# Nanobody substitutions against a bacterial 4-hydroxybenzoyl-CoA thioesterase

This site on bacterial 4-hydroxybenzoyl-CoA thioesterase asks a binder to cover small nonpolar groups while accommodating the polar ones beside them. Its helices present alanine, proline and methionine alongside glutamines, and a neighbouring loop mixes acidic side chains with accessible backbone.

Target sequence: MSEPRPQPGRRADFLHFHAIPTRWMDNDVYGHVNNVVYYSWFDTAVNHYLVQQGALDIEHGEVIGLVIETQCNYFASVAFPDLIEVGVRVAHLGRSSVRYELGIFKAGEESAAARGHFVHVYVDRASRRPVALPEALRAALMPLTLLMPG

Starting nanobody (VHH) sequence: ELQLVESGGGLVQAGGSLTVSCAASGFALSNYVTGWSRQAPGKERELVAAILVLGILSYADTVKGRFTISRDNAKNTLYLQMNSLKPEDTAMYYCAKYDPPSGPEKNYWGQGTQVTVSG

Structure prediction before any mutation:
Amino acid sequence: MSEPRPQPGRRADFLHFHAIPTRWMDNDVYGHVNNVVYYSWFDTAVNHYLVQQGALDIEHGEVIGLVIETQCNYFASVAFPDLIEVGVRVAHLGRSSVRYELGIFKAGEESAAARGHFVHVYVDRASRRPVALPEALRAALMPLTLLMPG
Amino acid sequence: ELQLVESGGGLVQAGGSLTVSCAASGFALSNYVTGWSRQAPGKERELVAAILVLGILSYADTVKGRFTISRDNAKNTLYLQMNSLKPEDTAMYYCAKYDPPSGPEKNYWGQGTQVTVSG
Repeated sequence: MSEPRPQPGRRADFLHFHAIPTRWMDNDVYGHVNNVVYYSWFDTAVNHYLVQQGALDIEHGEVIGLVIETQCNYFASVAFPDLIEVGVRVAHLGRSSVRYELGIFKAGEESAAARGHFVHVYVDRASRRPVALPEALRAALMPLTLLMPG
Repeated sequence: ELQLVESGGGLVQAGGSLTVSCAASGFALSNYVTGWSRQAPGKERELVAAILVLGILSYADTVKGRFTISRDNAKNTLYLQMNSLKPEDTAMYYCAKYDPPSGPEKNYWGQGTQVTVSG
């Protein structure tokens, strides 16, 4: 009874959703969205949220997030012209790092088609040394952190 | 020109309630991440609650369920309603404008209002 198998989970596992239409060119030669596209959806959902909420300034940012780890498990296929919704939550909010957990849902479905995570380390752009999360960023991420009893 | 002026602090018994407010001038609260941080003696300042640009409310775990942040855009005033206060909530409470990360964190703070919870 070592490690449980990855499970797709449900929409209730996530705290923010971003809708992304699939594109004609996302399908690979087998008629399904290529797995590399899923990682672009993770980045899009997280960063769109941060920009919209006032927590990220793309043009002038001197603190940038570097992806140091990413992973995705696949449970069902997605294909153009599906509309997908990316569920976002924060599993760990550290001093300089954030672990995002993400679910890919076809619109109208309760079980995820794919589930993954990525870890950002926030660094000074020039020196590449880790820095504490700026307060605007921390404020935007706190609502996406699941509450645990006790 | 940019000012944040807190008021409403005071002494309250444990289990009691208090509202602090912050009048802002020189900018519109609704255009920025704004909120409240607190600092107890000998401790680091910590984010307590904030309102994000599109209106999402953000709370530290230690206050969730007890504190409510709100904003009156017409008066350009930010509020923090604090219920079920505990001695651990004793701190100087600062109203803040939180800038997005464009270098080392760049925030603007008011002078603070003291909240003291006895008991």

All structures and binding effects here were computed, not measured. Numbering is sequential along each chain, with no antibody scheme. Each variant was compared with its parent, the best design up to that point.

## 1. I56V/N107D

Relative to the starting design, I56V/N107D improved predicted binding. In CDR2, I56 had packed against target Y49, Q53 and P143, and the shorter valine kept the last two. In CDR3, N107 had grazed target E135, whereas D107 made no steady contact. Framework L47 also traded target M142 for E135 and A136, gaining a backbone hydrogen bond to E135. Neither substitution could be credited alone, and both were carried forward.

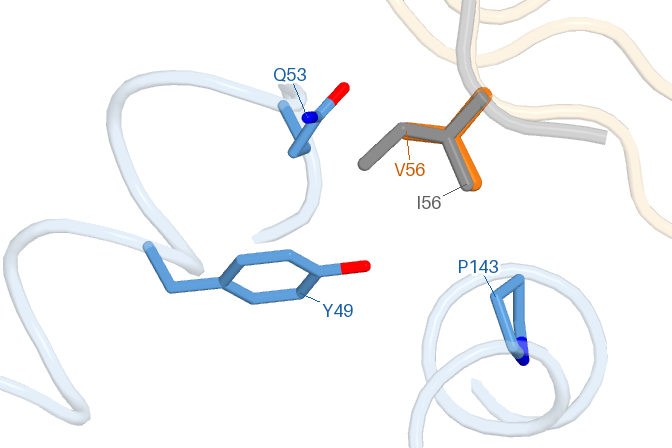
I56V beside target Y49, Q53 and P143, with the old side chain gray, the new one orange and target residues blue. These views use one predicted model apiece and draw its polar contacts as dashes; the discussion ignores those that don't recur across predictions.

## 2. L54R

With L54R, binding would probably be severely compromised. L54 in CDR2 had lain against target Q52 and Q53, with a backbone hydrogen bond to Q53. Arginine kept these contacts, but the pose shifted and binder L47 left target E135 and A136. A long, charged side chain may have fitted this surface less well than leucine.

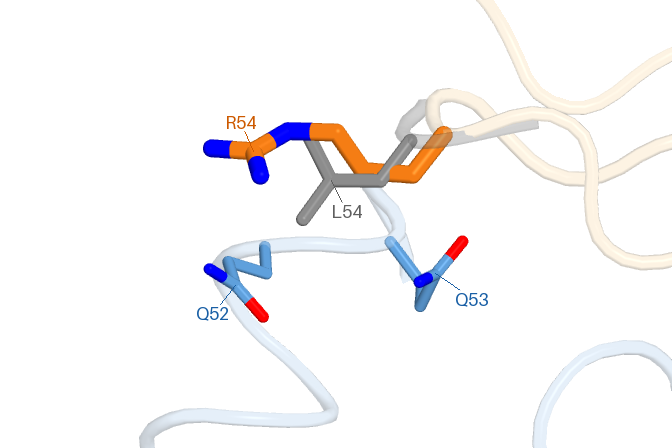
L54R with target Q52 and Q53.

## 3. L54Y

L54Y was expected to lower affinity greatly. The variant could not be placed reliably on the target, so what replaced leucine's contacts with target Q52 and Q53 was unknown. The rigid aromatic ring may have been the wrong shape for the position.

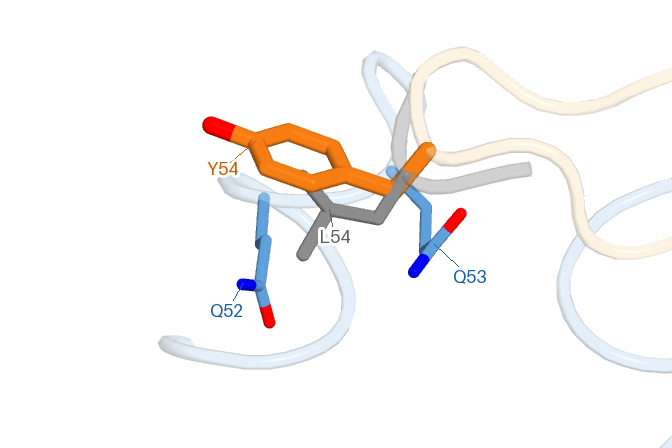
L54Y with target Q52 and Q53.

## 4. L54Y/P101D

The predicted effect of L54Y/P101D was a large reduction in binding. In the parent, P101 of CDR3 packed against target A55, L56 and D57 and formed main-chain hydrogen bonds with E62 and V63. No dependable pose emerged for the variant. Aspartate might be repelled by this acidic loop, but L54Y alone had already caused a large loss.

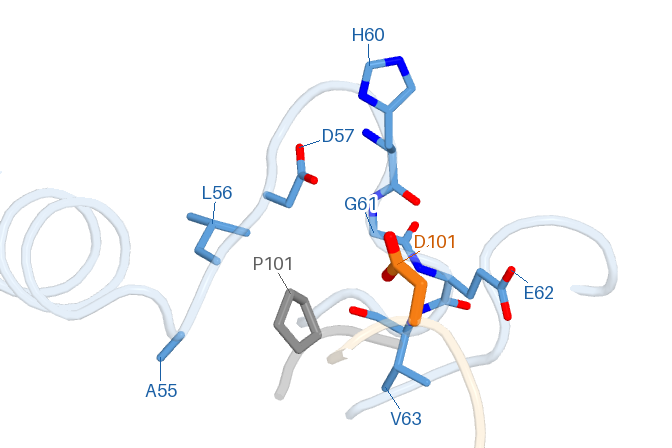
P101D, with the variant laid onto the parent's pose, near target A55, L56, D57, E62 and V63.

## 5. Y98K

If Y98K were made, binding would probably be much weaker. Y98 in CDR3 had rested on target A136, and the lysine variant had no trustworthy pose. A broad ring plausibly covered the alanine's methyl group better than a flexible, charged chain could, even with target E135 nearby.

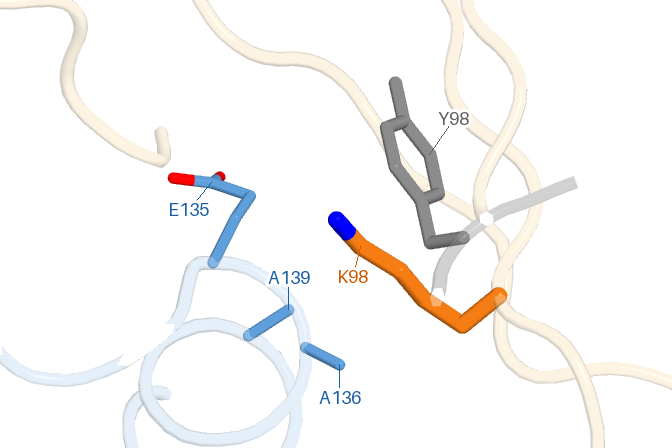
Y98K with target E135, A136 and A139.

## 6. L54S/S58L

L54S/S58L was expected to cut affinity sharply. Binder L54 had covered target Q52 and Q53, while S58, also in CDR2, touched target P143 and hydrogen-bonded to the backbone of A139. The variant gave up a nonpolar side chain at one position and a hydroxyl at the other. Its placement was uncertain, and the two effects could not be separated.

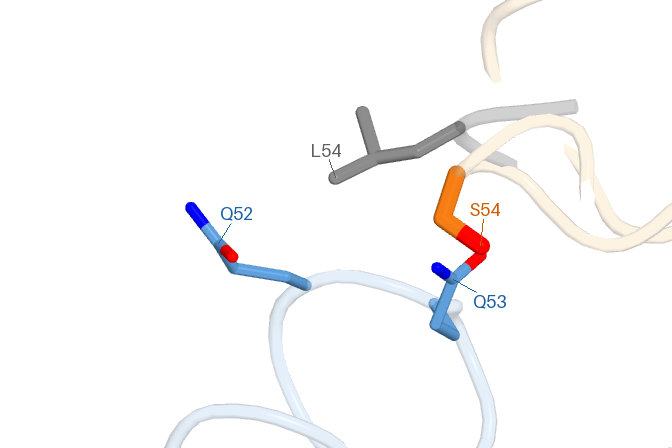
L54S, with the variant laid onto the parent's pose, near target Q52 and Q53.

## 7. L54T

Compared with the parent, L54T reduced modelled binding. Threonine still met target Q52 and Q53 and hydrogen-bonded to Q53, although the pose moved. The loss was milder than with arginine or tyrosine, perhaps because a branched side chain bearing a methyl group partly imitates leucine.

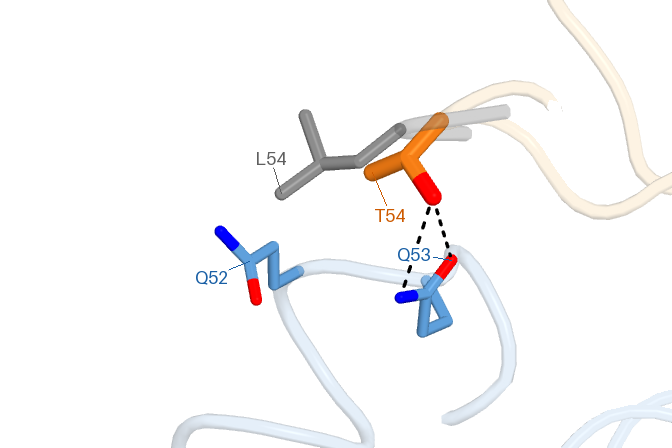
L54T with target Q52 and Q53.

## 8. L54N

Binding would probably suffer badly with L54N. In a shifted pose, asparagine only brushed target Q53, having lost leucine's packing against Q52 and the backbone hydrogen bond. The two side chains are similar in size, which suggested that the position needed nonpolar character as well as suitable bulk.

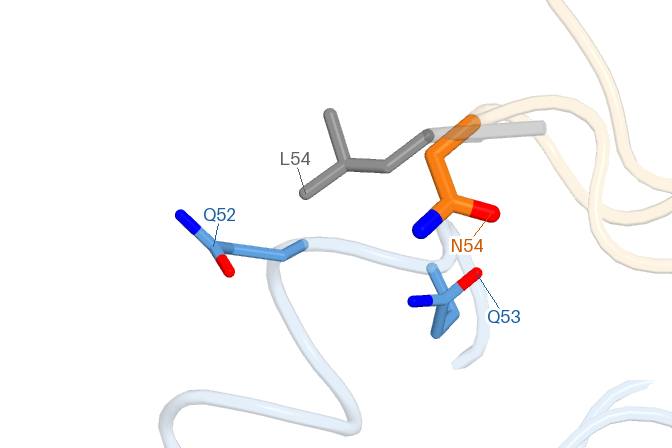
L54N with target Q52 and Q53.

## 9. L54R/P100K

L54R/P100K was predicted to lower affinity greatly. Binder R54 added a hydrogen bond to target Q52. P100 in CDR3 had nestled against target A55, A136 and L137, whereas lysine lay against G54 and D57 in an altered pose. Losing proline's rigidity may have hurt, but L54R was damaging enough alone to obscure the role of P100K.

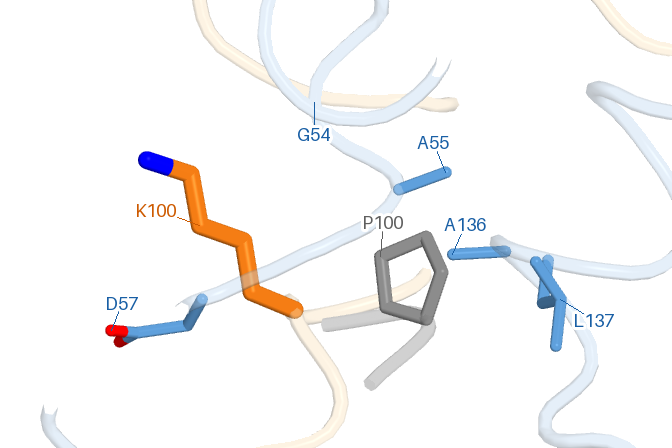
P100K with target G54, A55, D57, A136 and L137.

## 10. V33S/P101N

The computed effect of V33S/P101N was a large drop in binding. V33 in CDR1 had packed against target G54, and serine instead hydrogen-bonded to the backbone of Q53. Binder N101 kept proline's main-chain bonds to target E62 and V63 and added hydrogen bonds to the backbone of D57 and V63. Extra hydrogen bonds thus did not guarantee a better design, though this variant alone could not assign the loss to either substitution.

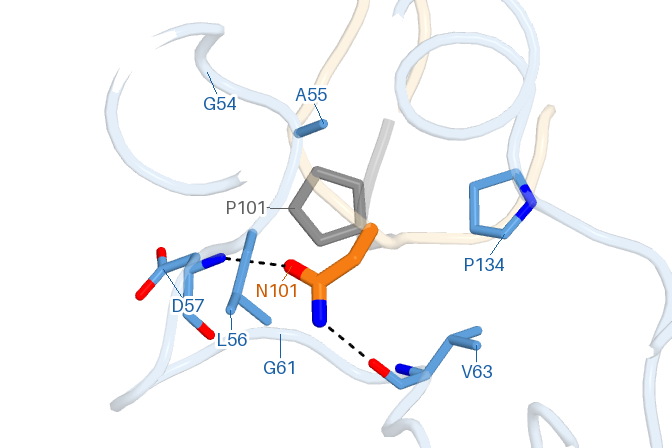
P101N with target A55, L56, D57, G61 and V63.

## 11. G103W

If G103W were made, binding would probably be heavily impaired. G103 in CDR3 had made only glancing contact with target P134. Tryptophan packed against target E62, and the pose changed. The binder loop may have needed glycine's small size or backbone freedom.

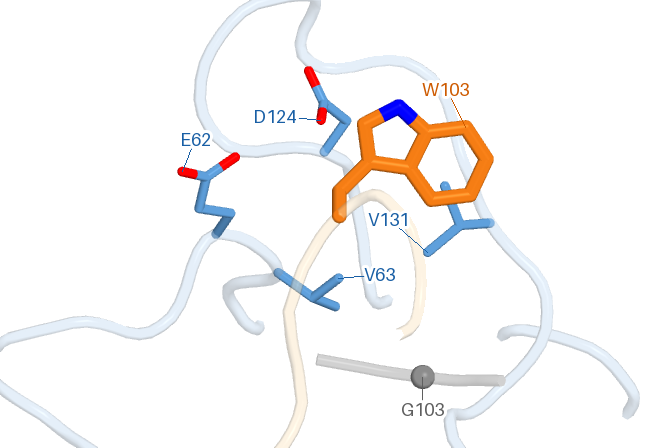
G103W, with the parent laid onto the new pose, near target E62, V63, D124 and V131.

## 12. P101N

P101N alone was expected to raise affinity. Asparagine retained the main-chain bonds to target E62 and V63, packed against L56, D57, G61 and V63, and hydrogen-bonded to the backbone of D57 and V63. Its amide probably satisfied backbone groups that proline's ring could not. Binder L47 left target E135 and A136, as in several poorer variants, so those contacts appeared dispensable.

P101N was carried forward. Variant 10 differed from this one only by V33S, which implicated the serine in that loss.

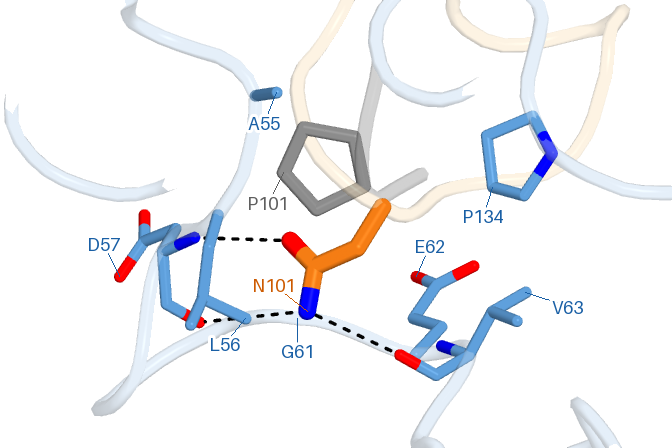
P101N with target L56, D57, G61, E62 and V63.

## 13. D99A

Relative to the new parent, D99A improved predicted binding. Both aspartate and alanine at this CDR3 position scarcely reached target A136, so direct contacts did not explain the gain. Elsewhere, binder N101 picked up target L137, and binder K106 met target E62. Removing a negative charge may have helped CDR3 settle against an acidic site. D99A was carried forward.

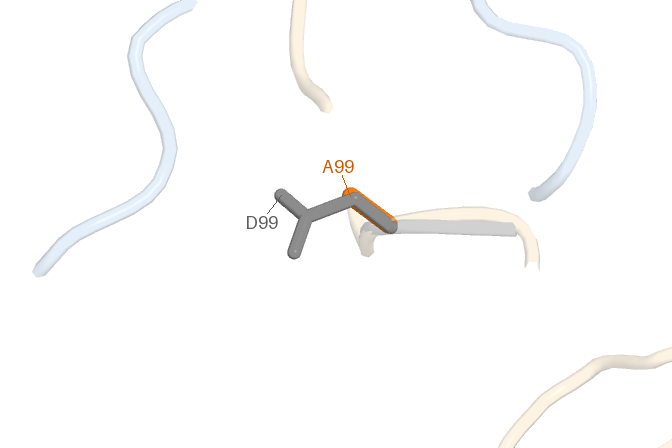
D99A, with no target residue close enough to be drawn.

## 14. S58V

With S58V, binding would probably be about the same. Valine lost serine's hydrogen bond to the backbone of target A139, but kept the packing against A139 and P143 and added M142. Contacts from binder V56 to target Q53 and binder N101 to target L137 also lapsed. The added nonpolar contact may have offset these losses. The parent kept S58.

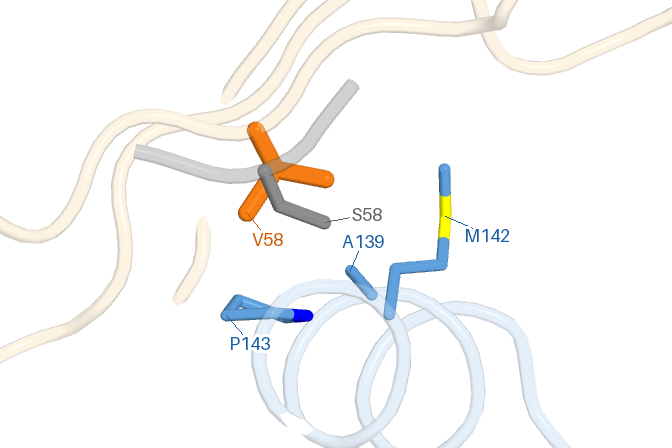
S58V with target A139, M142 and P143.

## 15. S58R

S58R was expected to lower affinity steeply. Arginine formed a salt bridge with target E135 and lay against A139 and M142. However, serine's hydrogen bond was gone, and binder L47 lost its contacts with target A139 and M142. Since valine had been tolerated without that bond, disruption of L47's packing by the long, charged chain was the likelier cause.

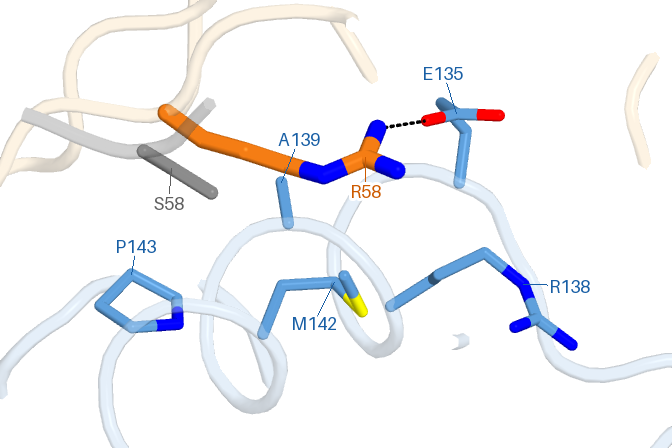
S58R with target E135, R138, A139, M142 and P143.

## 16. L52W/N101F

Against the parent, L52W/N101F greatly reduced modelled binding. L52 in CDR2 had bridged target Q53, A139 and A140, while binder N101 made a network of hydrogen bonds with the target backbone. No credible pose was found for the variant. Tryptophan may have been too bulky, and phenylalanine lacks asparagine's amide, but neither substitution was tried alone.

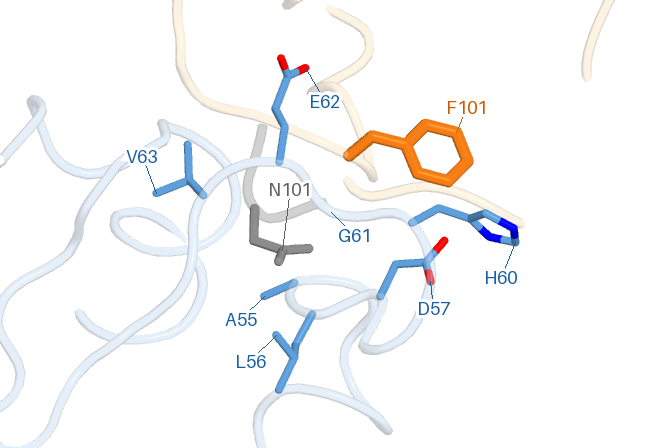
N101F, with the variant laid onto the parent's pose, near target A55, L56, D57, G61, E62 and V63.

## The resulting design and what the target favors

The best design was variant 13, carrying I56V/D99A/P101N/N107D. It was predicted to bind far better than the start, and its interface was modelled with confidence.

Final sequence: ELQLVESGGGLVQAGGSLTVSCAASGFALSNYVTGWSRQAPGKERELVAAILVLGVLSYADTVKGRFTISRDNAKNTLYLQMNSLKPEDTAMYYCAKYAPNSGPEKDYWGQGTQVTVSG

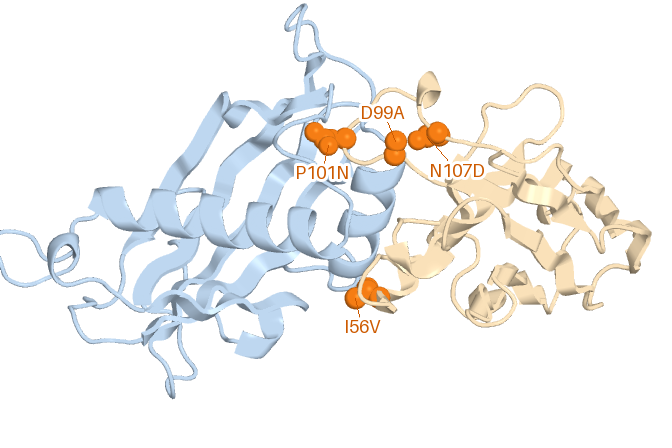
The whole final complex, with the target pale blue, the binder pale orange and side chains that differ from the start as orange spheres.

The predictions favored moderately sized nonpolar side chains against the target's helices. Binder L54, over target Q52 and Q53, outperformed every replacement tried, and valine was preferred to serine at binder position 33. Binder L47, L52, V53 and V56 completed this surface, with aromatic Y98 over target A136. Binder position 58 accepted a small residue, either serine or valine.

In CDR3, the predictions favored asparagine at 101 to hydrogen-bond with the backbone of target D57 and V63, alanine over aspartate at 99, and glycine over tryptophan at 103. P100 stayed in the interface but was never varied alone. The substitutions to avoid were charged, polar or aromatic residues at binder position 54, and long cationic side chains at 58 or 98, even where a salt bridge was available.